Designing a minibinder against UPF0301 protein AB433_02970

Our site centred on a methionine, a greasy side chain presented by a strand, with aromatic residues nearby and charged loops on either side. It belonged to UPF0301 protein AB433_02970 from Sphingomonadales, and facing it was a 70-residue minibinder. Every structure and outcome here came from computation, and real binding may differ.

The target sequence: MSEGEYLKGRILLAMPGMGDPNFDHAVIPIFMHDANGAFGVGVGALREGITLHRILEELDIEPGQAPDCEVHHGGPVEPGRGFVLHGTDYEDDSTMPGGPLGALSSSVAILRAIAEGKGPRQWLIALGYAGWGEGQLDEEMHRHGWYAADGKPELLFETAWHDRWAATWAAEGVDPALLVGQTGTA

The starting binder: MTLKEARKKMIKASDMMDEAREEYEKKKKENPDDEELLKKAKEEFHERHRAAGKIFRYYFPILMKLLDKQ

Predicted structure:
Amino acid sequence: MSEGEYLKGRILLAMPGMGDPNFDHAVIPIFMHDANGAFGVGVGALREGITLHRILEELDIEPGQAPDCEVHHGGPVEPGRGFVLHGTDYEDDSTMPGGPLGALSSSVAILRAIAEGKGPRQWLIALGYAGWGEGQLDEEMHRHGWYAADGKPELLFETAWHDRWAATWAAEGVDPALLVGQTGTA
Amino acid sequence: MTLKEARKKMIKASDMMDEAREEYEKKKKENPDDEELLKKAKEEFHERHRAAGKIFRYYFPILMKLLDKQ
Repeated sequence: MSEGEYLKGRILLAMPGMGDPNFDHAVIPIFMHDANGAFGVGVGALREGITLHRILEELDIEPGQAPDCEVHHGGPVEPGRGFVLHGTDYEDDSTMPGGPLGALSSSVAILRAIAEGKGPRQWLIALGYAGWGEGQLDEEMHRHGWYAADGKPELLFETAWHDRWAATWAAEGVDPALLVGQTGTA
Repeated sequence: MTLKEARKKMIKASDMMDEAREEYEKKKKENPDDEELLKKAKEEFHERHRAAGKIFRYYFPILMKLLDKQ
């Protein structure tokens, strides 16, 4: 059985009947999961009213070659902290490898690199992150709040945010409408 | 402690987790019928993974705090 499975490198999909409006249609790449907790950055929703140029302006960075793209809602924890999910063709002192998810950086340096045309070829930006304490994600998985999908870079970098939930289910070959049910029917 | 140092510790811990899983999966593939070996291998996997996870969690908030000082 999958008992003791850790979800690092997977993408969590909110189950259709989850009921938590903070995670409705959530798509959360998981960058760490162990016995004592988990960490992920949401990519299934946007931060309203915020784009990349707004962030660069607040950091006193000239936009340069950076597009004025939308910023994802990474999660409720530290909602002002920026994260860039990106390909492995960029690295700085903040960069954490993500396996099939590519890499994750949280520095001002990657934003300057993007502005200067020296950033990674594929990337997306988010503000905030999702965190789970000891046993919390495991318990939520047990209650069928989440589905764990395989991590695939095309789901992050070649799929628009509003399509990501459905596209990830499709990549798994699963119709989420068939999973919606009452407590105890799974 | 510097940003580079904290990052290095976290990456090493993450690599240790991956290595522990890879070694366990290899033993499962090579010894599918040896219940006692697999029980021991699973225990070793969880111990190593938990130890690496503690290192990662110790340095994660340190890294975040160092990033705030940029």

In the starting model, the binder's first helix ran past the target's E91 to P97 stretch and K8. Its second helix reached from target Y6, across that methionine, M32, to R81. Each variant was built on the current lead and compared with it.

1. S14M greatly improved predicted binding. The serine, in the binder's first helix, had hydrogen-bonded to target K8. Methionine gave that up and settled against target M32 and M96, while binder F60 also reached M96. Filling the space between these nonpolar side chains was probably worth more than the polar link. This variant became the current lead.

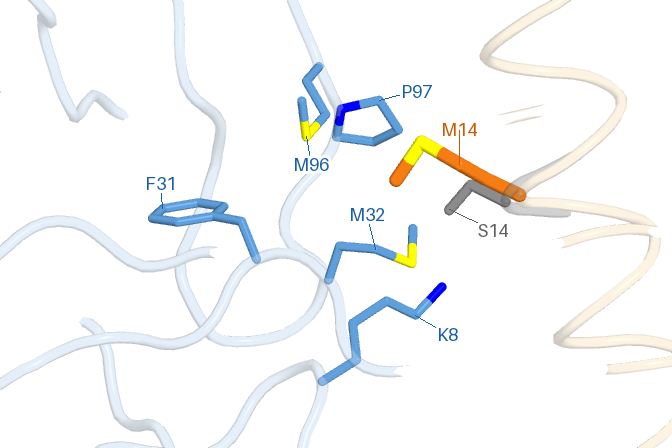
S14M with target K8, M32 and M96, showing the old side chain in gray, the new one in orange and target residues in blue. Throughout, dashed lines are the polar contacts of just the one model drawn; the text counts only contacts that most of the models share.

2. Next to the current lead, the R57L variant was predicted to bind far worse. The arginine, on the second helix, had formed a salt bridge with target D34, lain along N36 and G37, and hydrogen-bonded to the G37 backbone. Leucine kept only N36, apparently covering too little surface to repay what was lost.

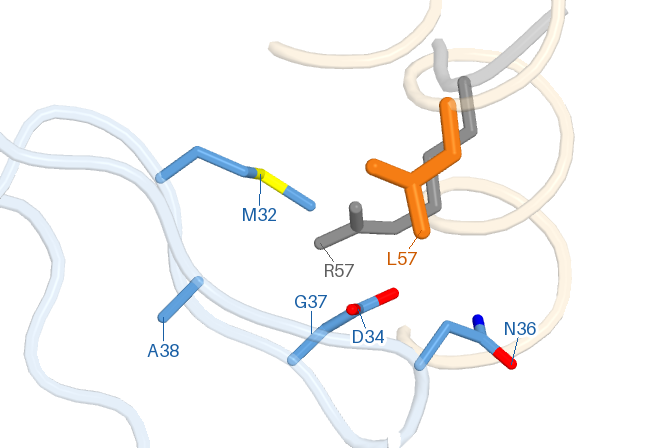
R57L beside target D34, N36 and G37.

3. The binder bearing D68Y badly underperformed the current lead in the prediction. The aspartate, near the end of the second helix, had paired with target R81. With tyrosine, the model could not place the binder reliably, which suggested that this end depended on the charge pairing or had no room for a ring.

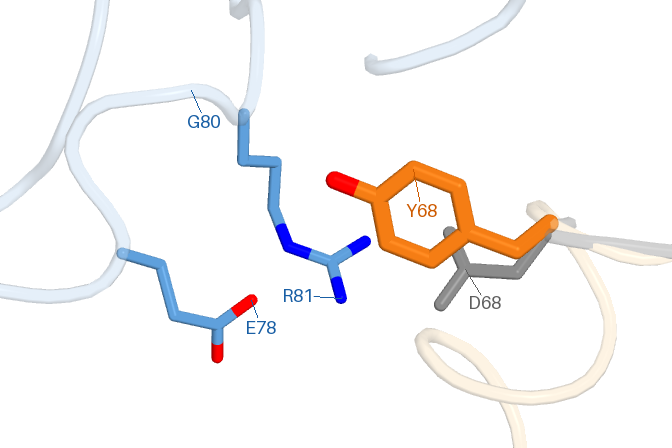
D68Y near target E78 and R81.

4. The L67I substitution was essentially neutral for predicted affinity. Leucine had rested on the target loop residues S94, S106 and S107, and its branched isomer kept S94 and S106. These small polar residues seemed to demand little of the exact shape. We kept the leucine.

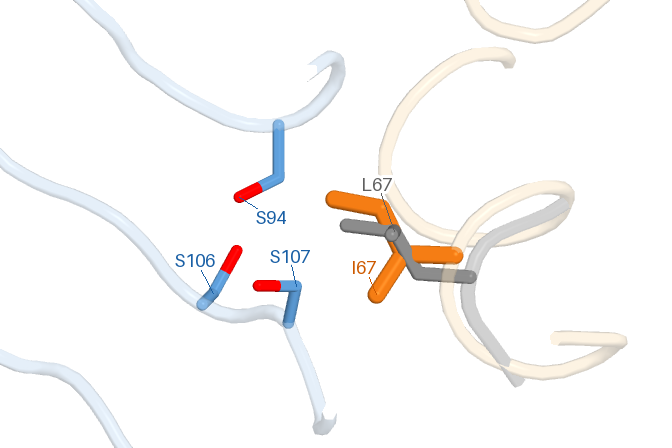
L67I with target S94, S106 and S107.

5. F56P sharply weakened modelled binding. The phenylalanine had lain against target M32 and M96, and without it no trustworthy arrangement of the complex emerged. Proline removed the aromatic surface and, lacking a backbone NH, probably disturbed the second helix too.

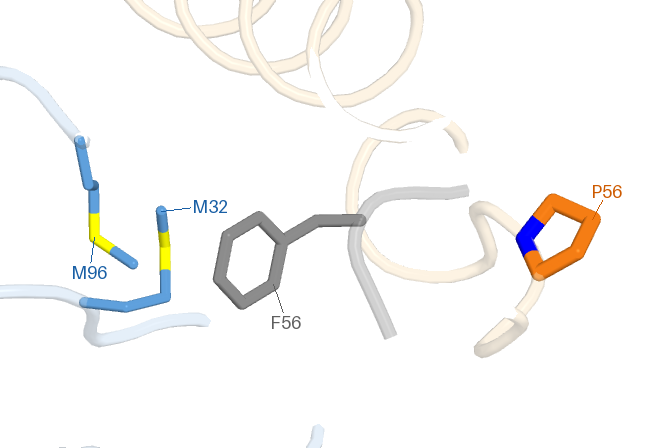
F56P laid onto the earlier design's pose, with target M32 and M96.

6. The Y24H variant was expected to bind about as well as the current lead. The tyrosine, on the first helix, had hydrogen-bonded to target E3, whereas histidine simply leaned against it. That bond, near the tip of the target chain, seemed dispensable, and the lead stayed as it was.

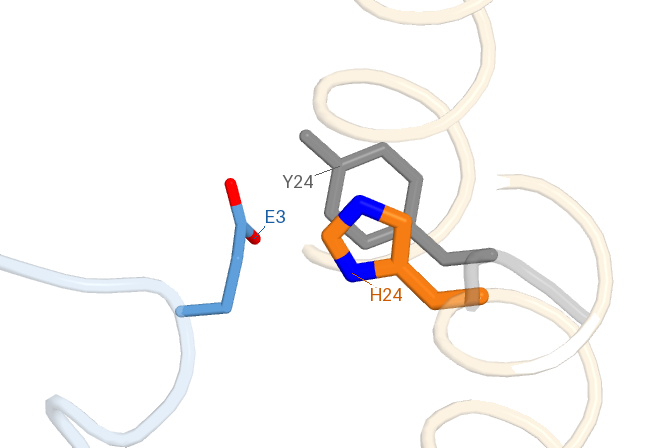
Y24H next to target E3.

7. The binder carrying D18M fell far short of the current lead in predicted binding. The aspartate had tied the first helix to target K8 through a salt bridge. Methionine had no charge to offer, and the binder's placement became uncertain. With S14 already replaced, the lysine may have needed this remaining partner.

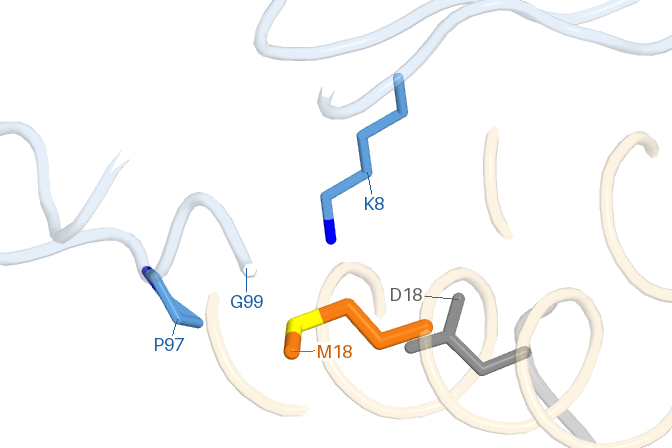
D18M near target K8 and P97.

8. The H49Y substitution strongly reduced computed affinity. The histidine, in the second helix, had nestled against target Y6 and D34. Tyrosine kept both and even added a hydrogen bond to the backbone of target H33, although binder R50 lost touch with A35. The contacts alone did not explain so large a drop.

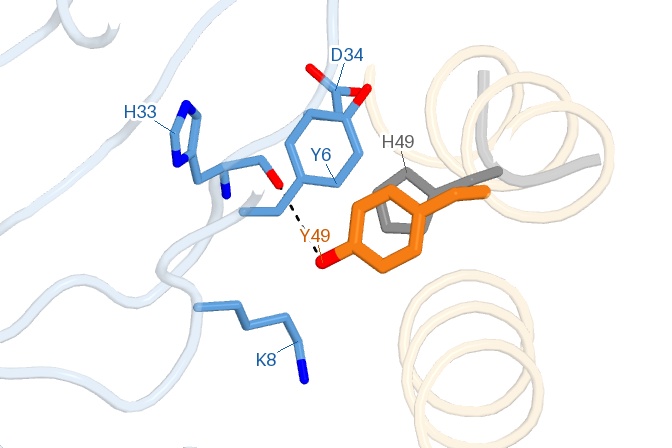
H49Y among target Y6, H33 and D34.

9. F56W improved predicted binding. Where phenylalanine had touched target M32 and M96, tryptophan spanned M32 and F39. Its neighbours adjusted: binder M14 and F60 left M96, F60 met target Y129, and binder R50 formed a salt bridge with target E134. The broader ring probably fitted this nonpolar strand surface better. The current lead became S14M/F56W.

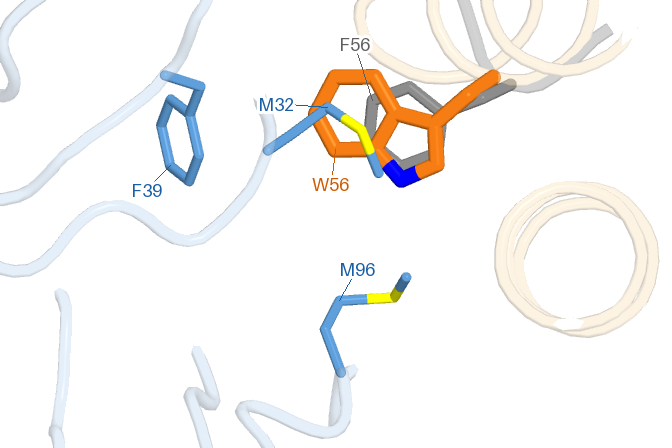
F56W with target M32, F39 and M96.

10. Compared with the current lead, the L3F variant bound much worse in the model. Leucine, at the start of the first helix, had sat against target D93, which phenylalanine only grazed. Binder L67 also lost target S107. A rigid ring may have been awkward where both ends of the binder met the target's loops.

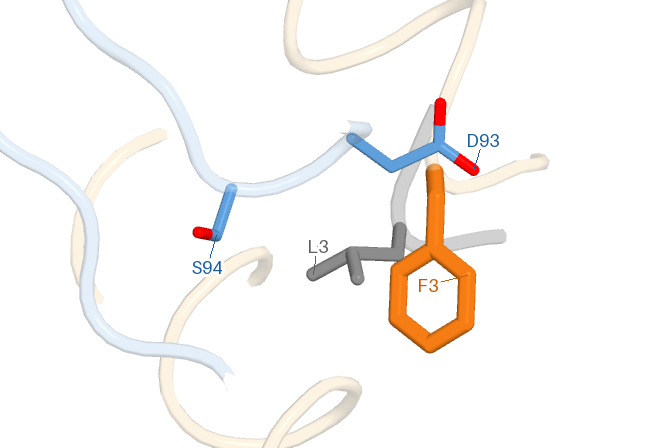
L3F beside target D93 and S94.

11. The binder bearing M64F was predicted to perform like the current lead. Methionine, late in the second helix, had lain along target R81, with a backbone hydrogen bond as well. Phenylalanine lost that bond but touched both R81 and F83. The trade looked even, so we retained methionine.

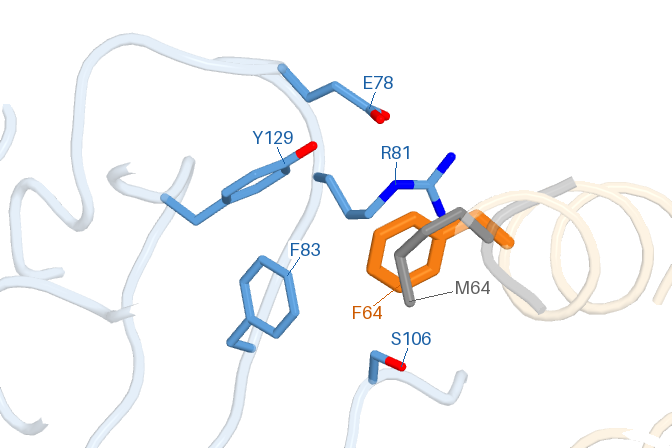
M64F with target R81 and F83.

12. The I11T substitution cut predicted affinity steeply. Isoleucine, in the first helix, had pressed on target P97, while the smaller, more polar threonine just brushed T95 and P97. Binder R7 also lost its hydrogen bond to the D92 backbone and its packing on T95, and the R50 bridge to E134 disappeared. The isoleucine's bulk presumably helped seat this helix.

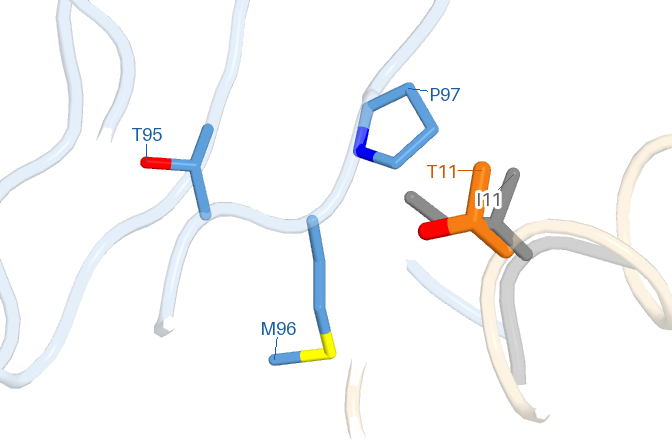
I11T near target T95 and P97.

13. H49F greatly weakened computed binding. Phenylalanine preserved the histidine's contact with target Y6 but lost D34. Taken with the tyrosine result, this suggested that an aromatic ring was not enough, and that histidine's compact, polar ring suited a spot beside a carboxylate.

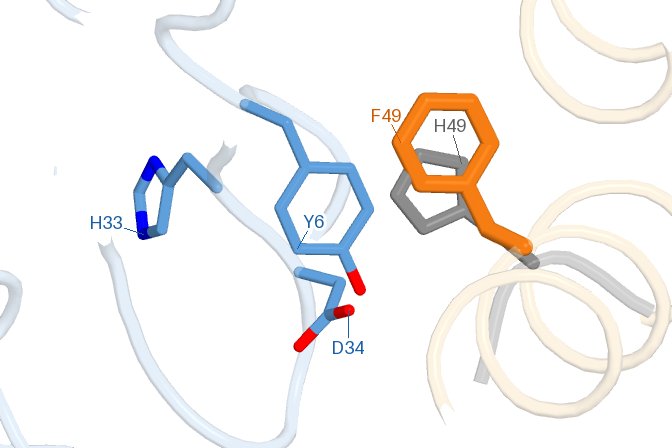
H49F with target Y6, H33 and D34.

14. Against the current lead, the H49M variant was predicted to bind far worse. Methionine reached target Y6 and D34 just as histidine had, so the contacts gave no clear reason. A flexible, nonpolar chain may have touched the same neighbours without matching their shape or chemistry.

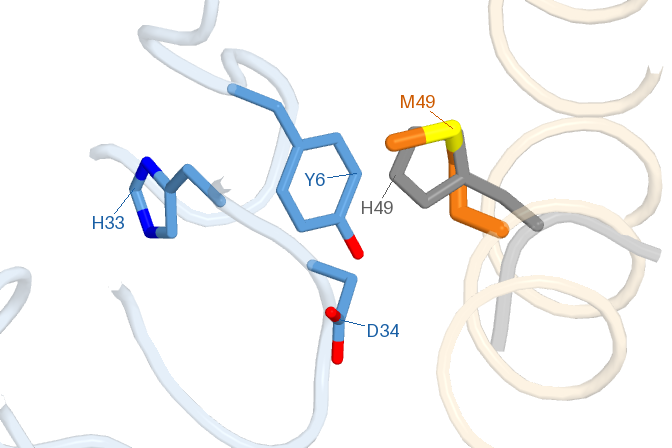
H49M among target Y6, H33 and D34.

15. The binder with F45L trailed the current lead by a wide margin in the prediction. Phenylalanine, one helical turn from H49, had packed against target Y6. Leucine made no lasting contact, and binder H49 slipped away from target D34. The ring likely both engaged the tyrosine and supported the neighbouring histidine.

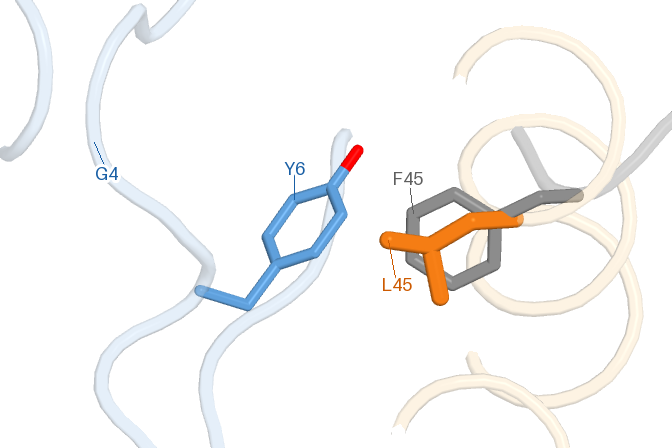
F45L near target G4 and Y6.

16. The R57F substitution enhanced predicted affinity. In the current lead, the arginine no longer bridged to target D34 and merely lay on N36 and G37. Phenylalanine kept those and extended to M32 and A38, while binder R7 and I11 picked up target M96. A flat ring could probably cover the surface left open by glycine and alanine as leucine had not, although leucine was tried in an earlier lead. We carried this mutation forward.

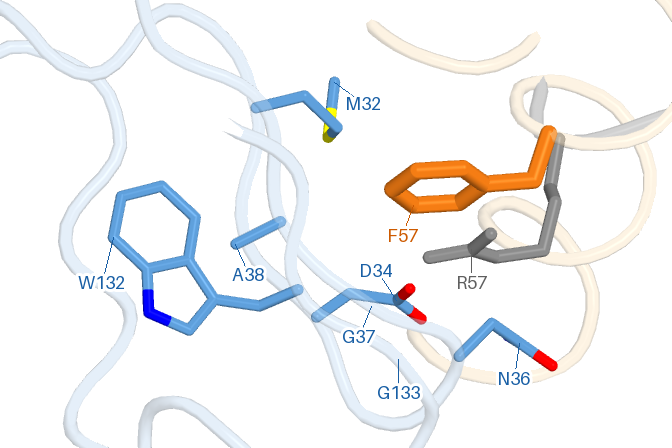
R57F with target M32, N36, G37 and A38.

17. H49M, now made alongside R57F, again severely weakened predicted binding. Histidine had still been resting on target Y6 and D34, and this time methionine left the model without a dependable docking position. The added aromatic packing evidently could not stand in for the histidine.

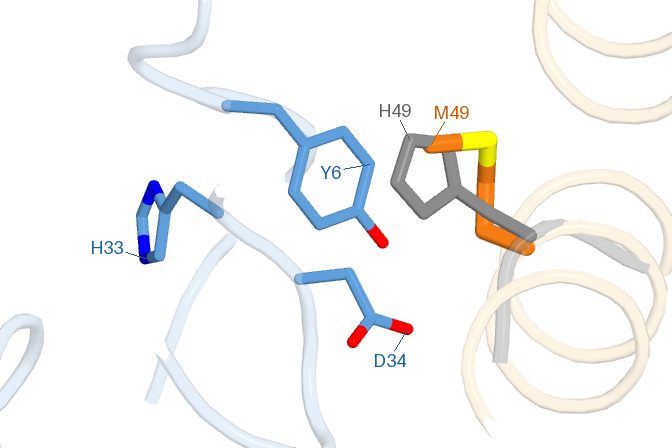
H49M laid onto the earlier design's pose, with target Y6, H33 and D34.

The best design overall was S14M/F56W/R57F. It was predicted to bind far better than the starting binder, with a confidently modelled interface.

Its sequence: MTLKEARKKMIKAMDMMDEAREEYEKKKKENPDDEELLKKAKEEFHERHRAAGKIWFYYFPILMKLLDKQ

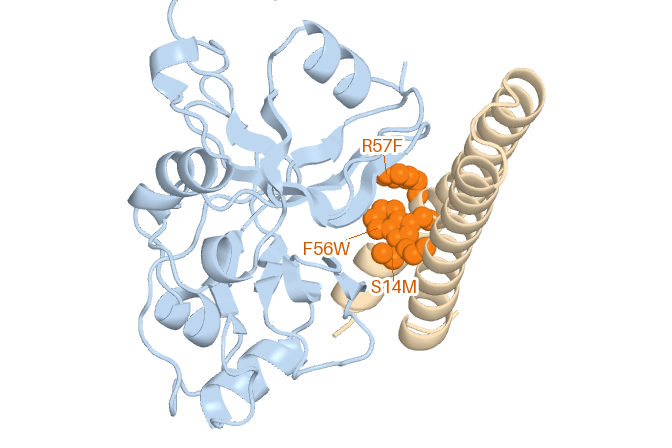
The whole final complex, with the target in pale blue, the binder in pale orange and the side chains that differ from the start as orange spheres.

So what did this target want? The predictions favored large nonpolar side chains gathered around its M32: methionine at binder position 14, tryptophan at 56 reaching target F39, and phenylalanine at 57 lying over N36 to A38. Beside that core, they favored isoleucine at 11 against target M96 and P97, leucine at 3 against D93, and the pair F45 and H49 against Y6, with the histidine also meeting D34. They also favored aspartates at 18 and 68, facing target K8 and R81. Positions 24, 64 and 67 each tolerated the one replacement tried.

The modelled losses argued against neutralizing either aspartate, putting proline at 56, shrinking the side chains at 11 or 45, or using leucine at 57 or phenylalanine at 3. They argued most consistently against replacing H49, where tyrosine, phenylalanine and methionine all fared much worse. Added nonpolar bulk was favored where it met the target's nonpolar strand surface, provided the binder kept its polar partners on either side.